User: What chemical problem does this site on the LSM domain protein pose for an antibody Fv? Here are the sequences.

Target: MTEEQLYKRYNEIRSEDVEVRFVDGDTMTGKLDSFTSGANNEPDEASIYVDEYELYASEIAEIREI

Starting design: VH: QVQLVQSGAEVKKPGSSVKVSCKASGGSSNHYAFSWVRQAPGQGLEWMGWISPRLGLTNYAQKFQGRVIITADESSNTAYMELNSLKSEDTAVYYCAKLRISLGRLLKTITLNPMDIWGQGTMVTVSS VL: DIVLTQTPLSLPVSLGDQASISCRSSQSLLHSDGNTYLHWYLQKPGQSPKLLIYKVSNRYSGVPDRFSGSGSGTDFTLKISRVEAEDLGVYFCSQSSQGLTITFGAGTKLELK

Modelled complex:
């Protein structure tokens, strides 16, 4: 995803429980916590947290509520 | 943008302790970690330790193990560095810095990103 | 313990010169994630250090393109294509690849001849 796509998707989600599908085809589930923009995360790109893991926009293909 | 503002300069006697504060402001998130780095007059930079409130972890440089205590108060976005048993060799400017400490999904390894925002520094003078 | 050795410790230049600073590590800085966490900081007189280059070759936001970083494994270089007065100060290499620790080189003072 781009940062814009990730931010839009993050704001659409109402459940904290999510499944994330990555661009490499892998998946994980967990609690969606927060969004950080690229401007606030430099030198890294925009991200979300799922449980204790930081997931970058470029590695995420899809997020769905569970 | 995040700004780090440190507590004021201190003059200390040998054998005492000092506690320096570092308040983060202007940012939208407290998902980053704090690192402490000191610089003696005319000398280079020396890393002391970091704290990651998100991961619930701290780590100290071996040289300071047992003398330094790094803590954070998430409600005030403030980190603290306490250095005990002060000696004249501890006379230095003490910096706090922001970094991101992340746990990656693939290898489940911790990464330490660079210190991109630094506080203004706190001069601590230890003299008898 | 990782030791970073910078050379030279003092680098006198004229404005407009090229400058090159070496950083050598006692161990490989290749992280298990495939990245190399070798960074460069600039400290101007009376100021806090500022991030210049991260992960070997990436310029931090606002850093002019006359700064470039290169290297791998244990040998790293910072280059300035045309030194300007605002570039004077002390350059530190730093690693965050190994041991969940941060290490600095001793610094290289870029100063006018």
């Amino acid at each position: 995803m781009t940062e814009e796509q990730l931010y839009k998707r993050y704001n659409e989600i109402r459940s904290e429980d999510v499944e994330v599908r990555f661009v490499d085809g892998d998946t994980m589930t967990g609690k969606l916590d927060s969004f950080t923009s690229g401007a606030n995360n430099e030198p890294d790109e925009a991200s979300i947290y799922v449980d204790e893991y930081e997931l970058y926009a470029s590695e995420i293909a899809e997020i769905r509520e569970i | 943008q995040v700004q780090l503002v440190q507590s004021g300069a201190e003059v200390k006697k040998p054998g005492s302790s000092v506690k320096v504060s570092c308040k983060a402001s202007g940012g939208s998130s407290n998902h980053y970690a704090f690192s402490w780095v000191r610089q003696a007059p005319g000398q280079g930079l020396e890393w002391m330790g970091w704290i990651s409130p998100r991961l619930g972890l701290t780590n100290y440089a071996q040289k300071f193990q047992g003398r330094v205590i790094i803590t954070a108060d998430e409600s005030s976005n403030t980190a603290y560095m306490e250095l005990n048993s002060l000696k004249s060799e501890d006379t230095a400017v003490y910096y706090c810095a922001k970094l991101r400490i992340s746990l990656g999904r693939l290898l489940k390894t911790i990464t330490l990103n660079p210190m991109d925002i630094w506080g203004q520094g706190t001069m601590v003078t230890v003299s008898s | 313990d990782i030791v970073l050795t910078q050379t030279p410790l003092s680098l006198p230049v004229s404005l407009g010169d090229q400058a090159s600073i070496s950083c050598r590590s006692s161990q490989s800085l290749l992280h298990s994630d495939g990245n190399t966490y070798l960074h460069w900081y600039l400290q101007k007189p009376g100021q806090s250090p500022k991030l210049l280059i991260y992960k070997v070759s990436n310029r931090y936001s606002g850093v002019p393109d006359r700064f470039s970083g290169s290297g791998s494994g244990t040998d790293f270089t910072l280059k300035i294509s045309r030194v300007e007065a605002e570039d004077l100060g002390v350059y530190f290499c730093s690693q965050s690849s190994q041991g969940l620790t941060i290490t600095f080189g001793a610094g290289t003072k870029l100063e006018l001849k």

Model: The site mixes acidic side chains, which are costly to pull out of water without a partner, with aromatic and aliphatic ones that prefer to be covered. A binder has to accommodate both. Every structure and outcome here is a model's prediction rather than a measurement, and the starting design has no dependable pose. Numbering is sequential along each chain.

User: If heavy-chain R100M were made, would binding suffer?

Model: Yes, predicted binding would suffer. Neither version settles into a pose, so contacts cannot explain this, though losing a positive charge from CDR-H3 may hurt against an acidic target.

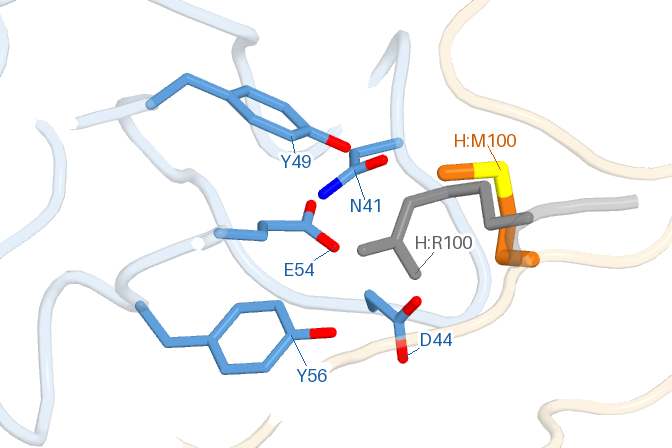
Heavy-chain R100M near target N41, D44 and Y49, with the old side chain gray, the new one orange and target residues blue. These views use one predicted model apiece and draw its polar contacts as dashes; the text counts only contacts that most of the models share.

User: Verdict on heavy-chain S102R with light-chain N58I?

Model: Beneficial in the prediction, making this the running best. A pose emerges in which heavy-chain R102 forms a salt bridge with target E59, hydrogen bonds to the E54 backbone and rests against E54 and Y56. Light-chain I58 has no lasting contact, so the long, charged arginine is the likelier cause, although both changed together.

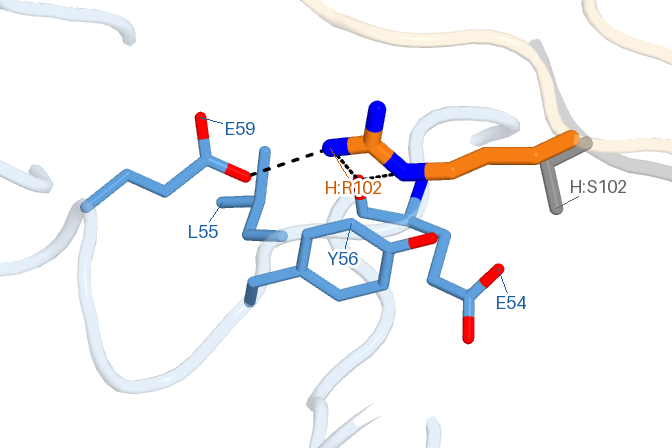
Heavy-chain S102R with target E54, Y56 and E59.

User: Does heavy-chain R105K with light-chain S61G reduce affinity?

Model: Yes, predicted affinity decreases, and the pose becomes unreliable. Heavy-chain R105 had covered target F22 and L55 while pairing with D24, D26 and E59, and the backbone of light-chain S61 had bonded to target E42. Lysine offers fewer hydrogen bonds and glycine loosens a backbone, so either could be responsible.

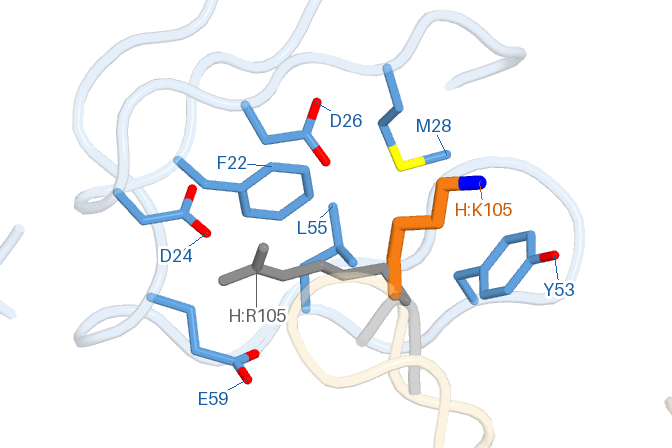
Heavy-chain R105K with target F22, D24, D26, L55 and E59.

User: In brief, what follows from heavy-chain R102S and L106P with light-chain I58N?

Model: A large predicted decline, with no settled pose. This undoes both earlier substitutions, removing the salt bridge to target E59. Heavy-chain L106 only grazed target D24, but proline could also distort the loop.

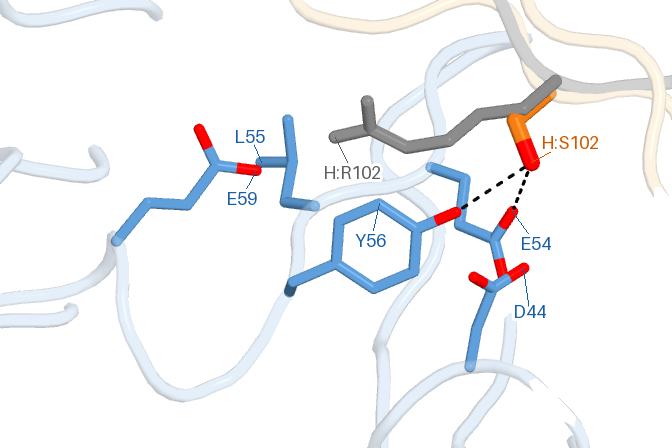
Heavy-chain R102S with target E54, Y56 and E59.

User: Does the variant with heavy-chain H31E and R102L and light-chain Y60P lose affinity?

Model: Yes, much of its predicted affinity is lost, along with the pose. Heavy-chain H31 had leaned on target Y49, and light-chain Y60 on target E42. Both rings go, an acid is added facing an acidic protein, and leucine cannot replace the arginine's salt bridge. Their effects cannot be separated.

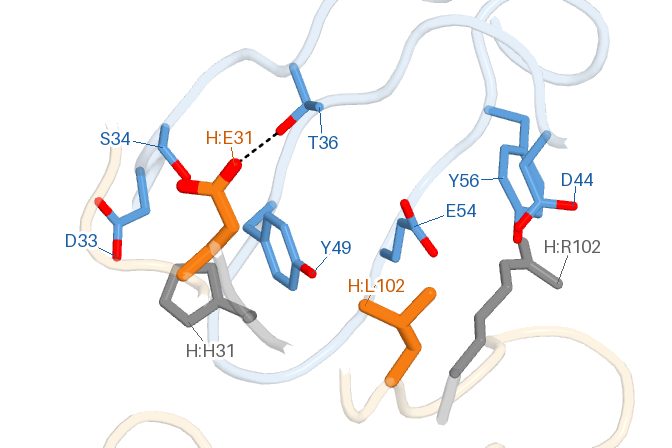
Heavy-chain R102L and H31E with target D44, Y49, E54 and Y56.

User: If heavy-chain G104S, R105K and N113L were made, would binding suffer?

Model: No, predicted binding would improve, and this becomes the running best. Heavy-chain G104 merely brushed target Y53 and E54, whereas serine hydrogen bonds to E59. Heavy-chain K105 gives up the arginine's salt bridges and lies across target F22, M28, Y53 and L55. Heavy-chain L113 trades a hydrogen bond to target D44 for packing against P43 and D44.

Elsewhere, heavy-chain L106 gains target F22 and E59, and light-chain Y54 gains E42. Heavy-chain R54 lets go of target Y49 and D51, and heavy-chain K108 of Y53. No substitution earns sole credit, but lysine at 105 is evidently acceptable in this company.

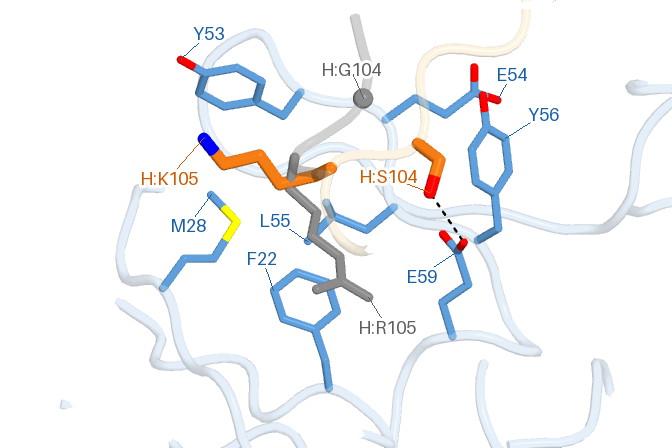
Heavy-chain R105K and G104S with target F22, M28, Y53, L55 and E59.

User: Verdict on heavy-chain S104H with L113H?

Model: Strongly detrimental in the model, leaving no dependable pose. Histidine may be too bulky where serine bonded to target E59, or too polar where leucine met target P43 and D44.

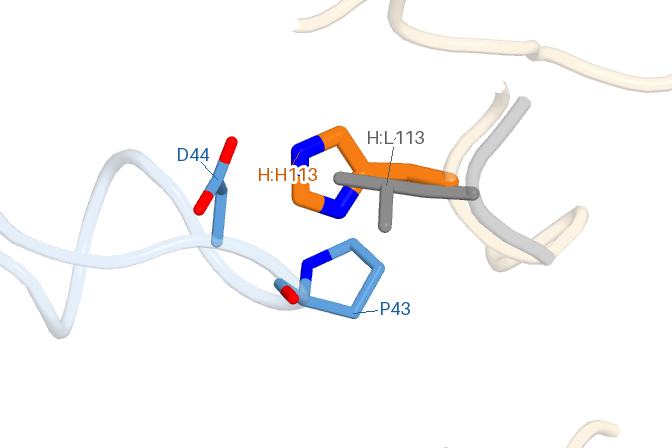
Heavy-chain L113H, laid onto the earlier design's pose, with target P43 and D44.

User: Do heavy-chain L103N and S104A with light-chain Y54N reduce affinity?

Model: Yes, predicted affinity falls sharply and the pose is lost. Alanine lacks the hydroxyl that reached target E59, and asparagine lacks the ring that light-chain Y54, a framework residue, laid against target E42 and P43. Heavy-chain L103 bonded to target Y56 through its backbone, so its side chain's role is less clear.

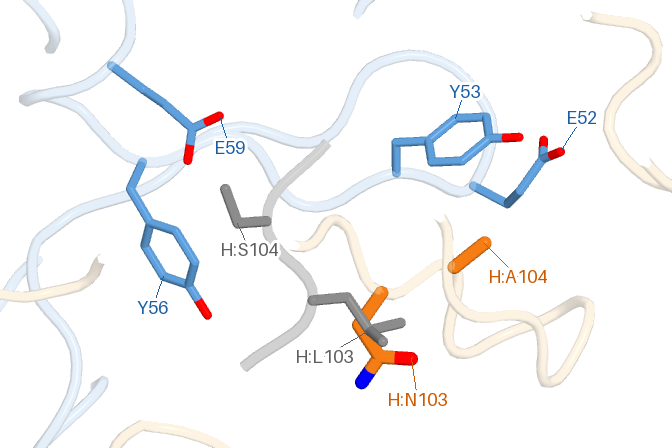
Heavy-chain L103N and S104A with target Y53, Y56 and E59.

User: What does light-chain S97T do to binding?

Model: Improvement, as predicted, so it joins the running best. Neither serine nor threonine at this CDR-L3 position touches the target consistently, so the contacts leave the gain unexplained.

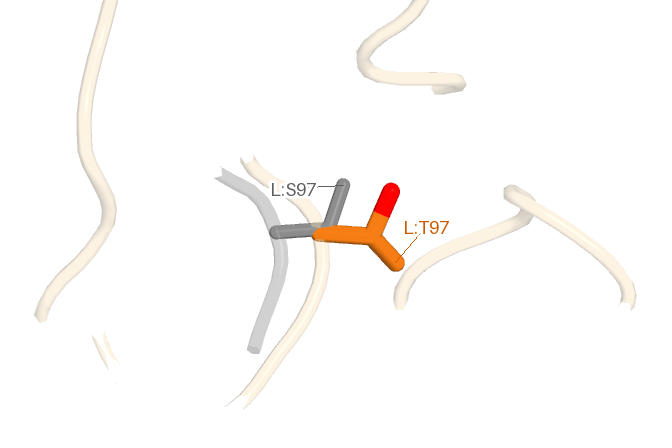
Light-chain S97T, with no target residue close enough to draw.

User: Does the heavy-chain T58Q variant lose affinity?

Model: No, predicted affinity is roughly preserved. Neither side chain at this CDR-H2 position engages the target steadily, and the running best keeps threonine.

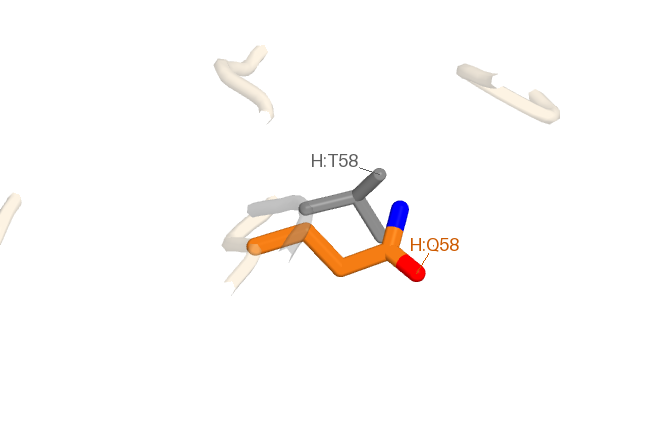
Heavy-chain T58Q, with no target residue near enough to show.

User: If heavy-chain S104G and light-chain Y54I were made, would binding suffer?

Model: Yes, predicted binding would suffer greatly, and the pose changes. Heavy-chain G104 loses the bond to target E59 and just skims E52 and Y53. Light-chain I54 sits against target D26, where tyrosine had met E42 and P43. The hydroxyl, the ring or both may help position the antibody.

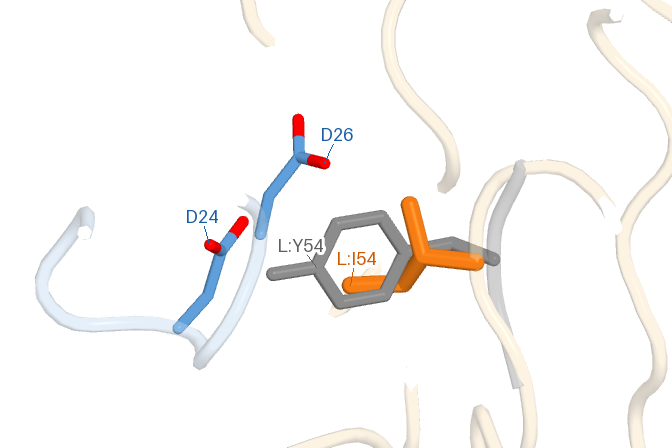
Light-chain Y54I with target D24 and D26, the old binder laid onto the new pose.

User: Verdict on heavy-chain R102S alone?

Model: Strongly detrimental in the prediction, with no reliable pose. In the running best, this arginine forms salt bridges with target D44, E45 and E59 and packs against D44 and Y56. This variant isolates its importance, presumably because serine has neither the reach nor the charge for that acidic cluster.

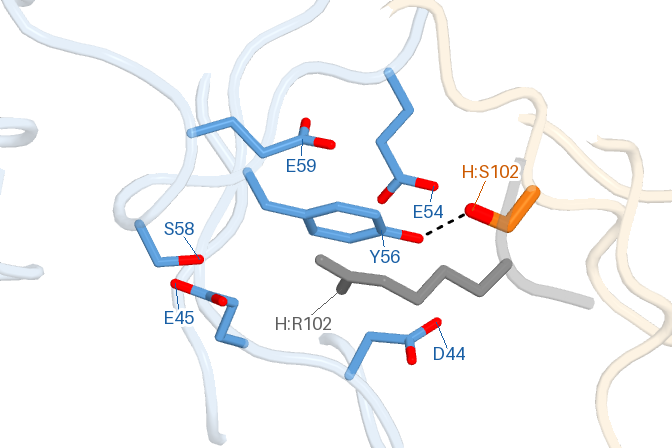
Heavy-chain R102S with target D44, E45, Y56 and E59.

User: Do heavy-chain R100S, R102I and K105M reduce affinity?

Model: Yes, predicted affinity drops steeply, and no pose holds. Three positive charges go at once. Besides the salt bridges at 102, heavy-chain R100 had hydrogen bonded to target N41, including its backbone, and touched P43. Methionine might suit target M28, Y53 and L55 where the lysine lay, but the other changes obscure that.

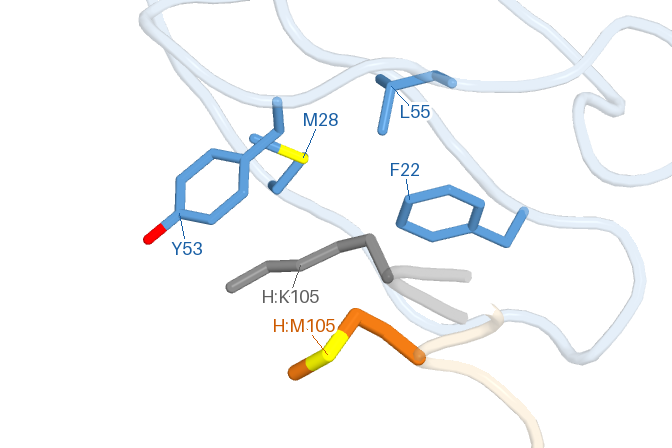
Heavy-chain K105M, laid onto the earlier design's pose, with target F22, M28, Y53 and L55.

User: Briefly, what comes of heavy-chain R102Y, K105V and D116Y?

Model: A large predicted decline, without a settled pose. Tyrosine at 102 cannot form salt bridges, valine may be too short to span target M28, Y53 and L55, and a ring may crowd target P43 where heavy-chain D116 rested. Losing the arginine could be enough by itself.

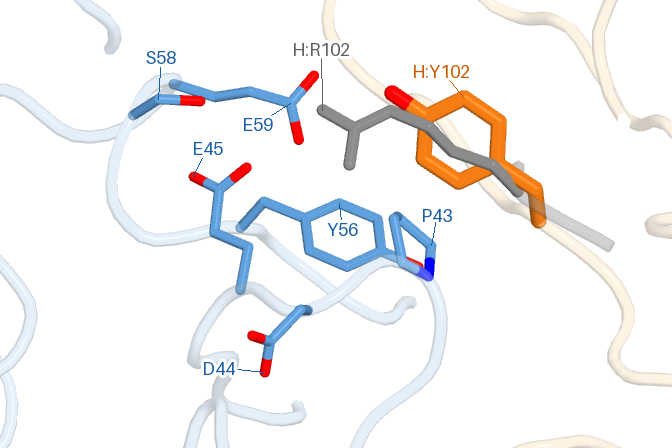
Heavy-chain R102Y with target D44, E45, Y56 and E59.

User: Does the variant with heavy-chain H31N and light-chain Y60F lose affinity?

Model: No, it gains predicted affinity and becomes the running best. Heavy-chain N31 gives up the histidine's hydrogen bond and packing with target Y49. Light-chain F60 still lies against target E42, suggesting that the ring suffices without its hydroxyl, and light-chain Y54 gains a hydrogen bond to E42. That bond may contribute, but neither substitution is isolated.

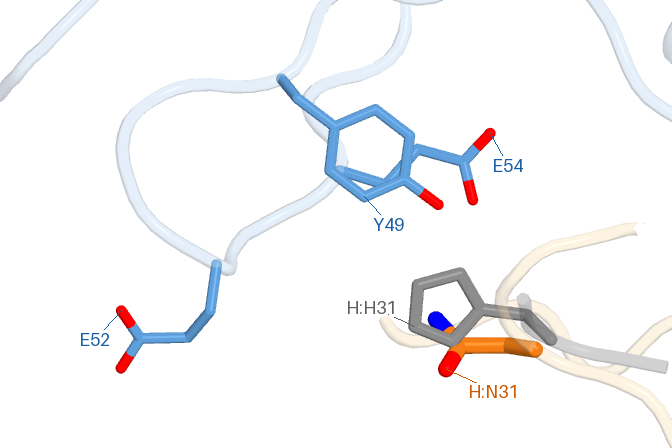
Heavy-chain H31N with target Y49, E52 and E54.

User: If heavy-chain P114H were made, would binding suffer?

Model: Yes, predicted binding would suffer badly, with a different pose. Proline had nestled against target P43, while histidine only grazes target Y49. The compact, rigid proline probably both fits that spot and shapes CDR-H3.

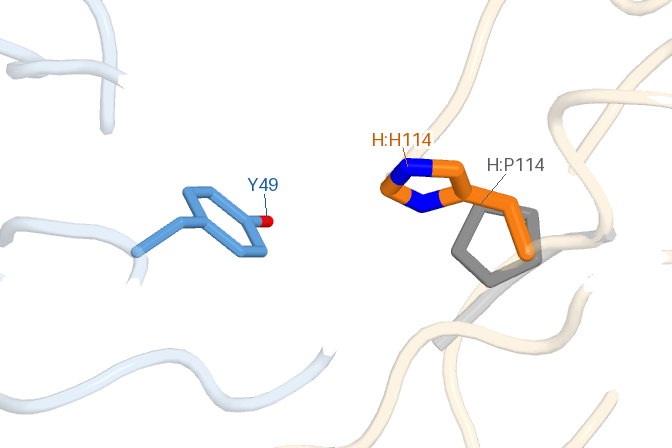
Heavy-chain P114H with target Y49, the old binder laid onto the new pose.

User: Which design is best overall?

Model: The one carrying heavy-chain H31N, S102R, G104S, R105K and N113L with light-chain N58I, Y60F and S97T. Its predicted binding is far better than the start's, with moderate confidence in the interface.

Final design: VH: QVQLVQSGAEVKKPGSSVKVSCKASGGSSNNYAFSWVRQAPGQGLEWMGWISPRLGLTNYAQKFQGRVIITADESSNTAYMELNSLKSEDTAVYYCAKLRIRLSKLLKTITLLPMDIWGQGTMVTVSS VL: DIVLTQTPLSLPVSLGDQASISCRSSQSLLHSDGNTYLHWYLQKPGQSPKLLIYKVSIRFSGVPDRFSGSGSGTDFTLKISRVEAEDLGVYFCSQSTQGLTITFGAGTKLELK

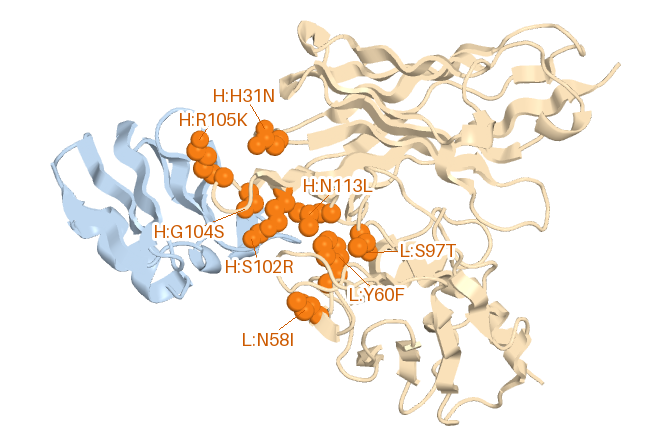
The whole final complex, with the target pale blue, the binder pale orange and side chains that differ from the start as orange spheres.

User: What does this target want from a binder?

Model: The predictions favor a positively charged CDR-H3, above all heavy-chain R102 pairing with target D44 and E45 beside Y56. They also favor heavy-chain R100 bonding to target N41, and proline at heavy-chain 114 against target P43.

Other preferences rest on combined substitutions or contacts alone. On the heavy chain, these are a small hydroxyl at 104 for target E59, a long side chain at 105 across target M28, Y53 and L55, and leucines at 106 and 113 against target F22 and P43. Hydrogen bonds from heavy-chain N30 to target Y49 and from the heavy-chain L103 backbone to target Y56 add support. On the light chain, rings at 54 and 60 and serine at 61 gather around target E42.

The predictions argue against removing either CDR-H3 arginine or replacing heavy-chain P114 with histidine and, less conclusively, against losing heavy-chain S104 or light-chain Y54.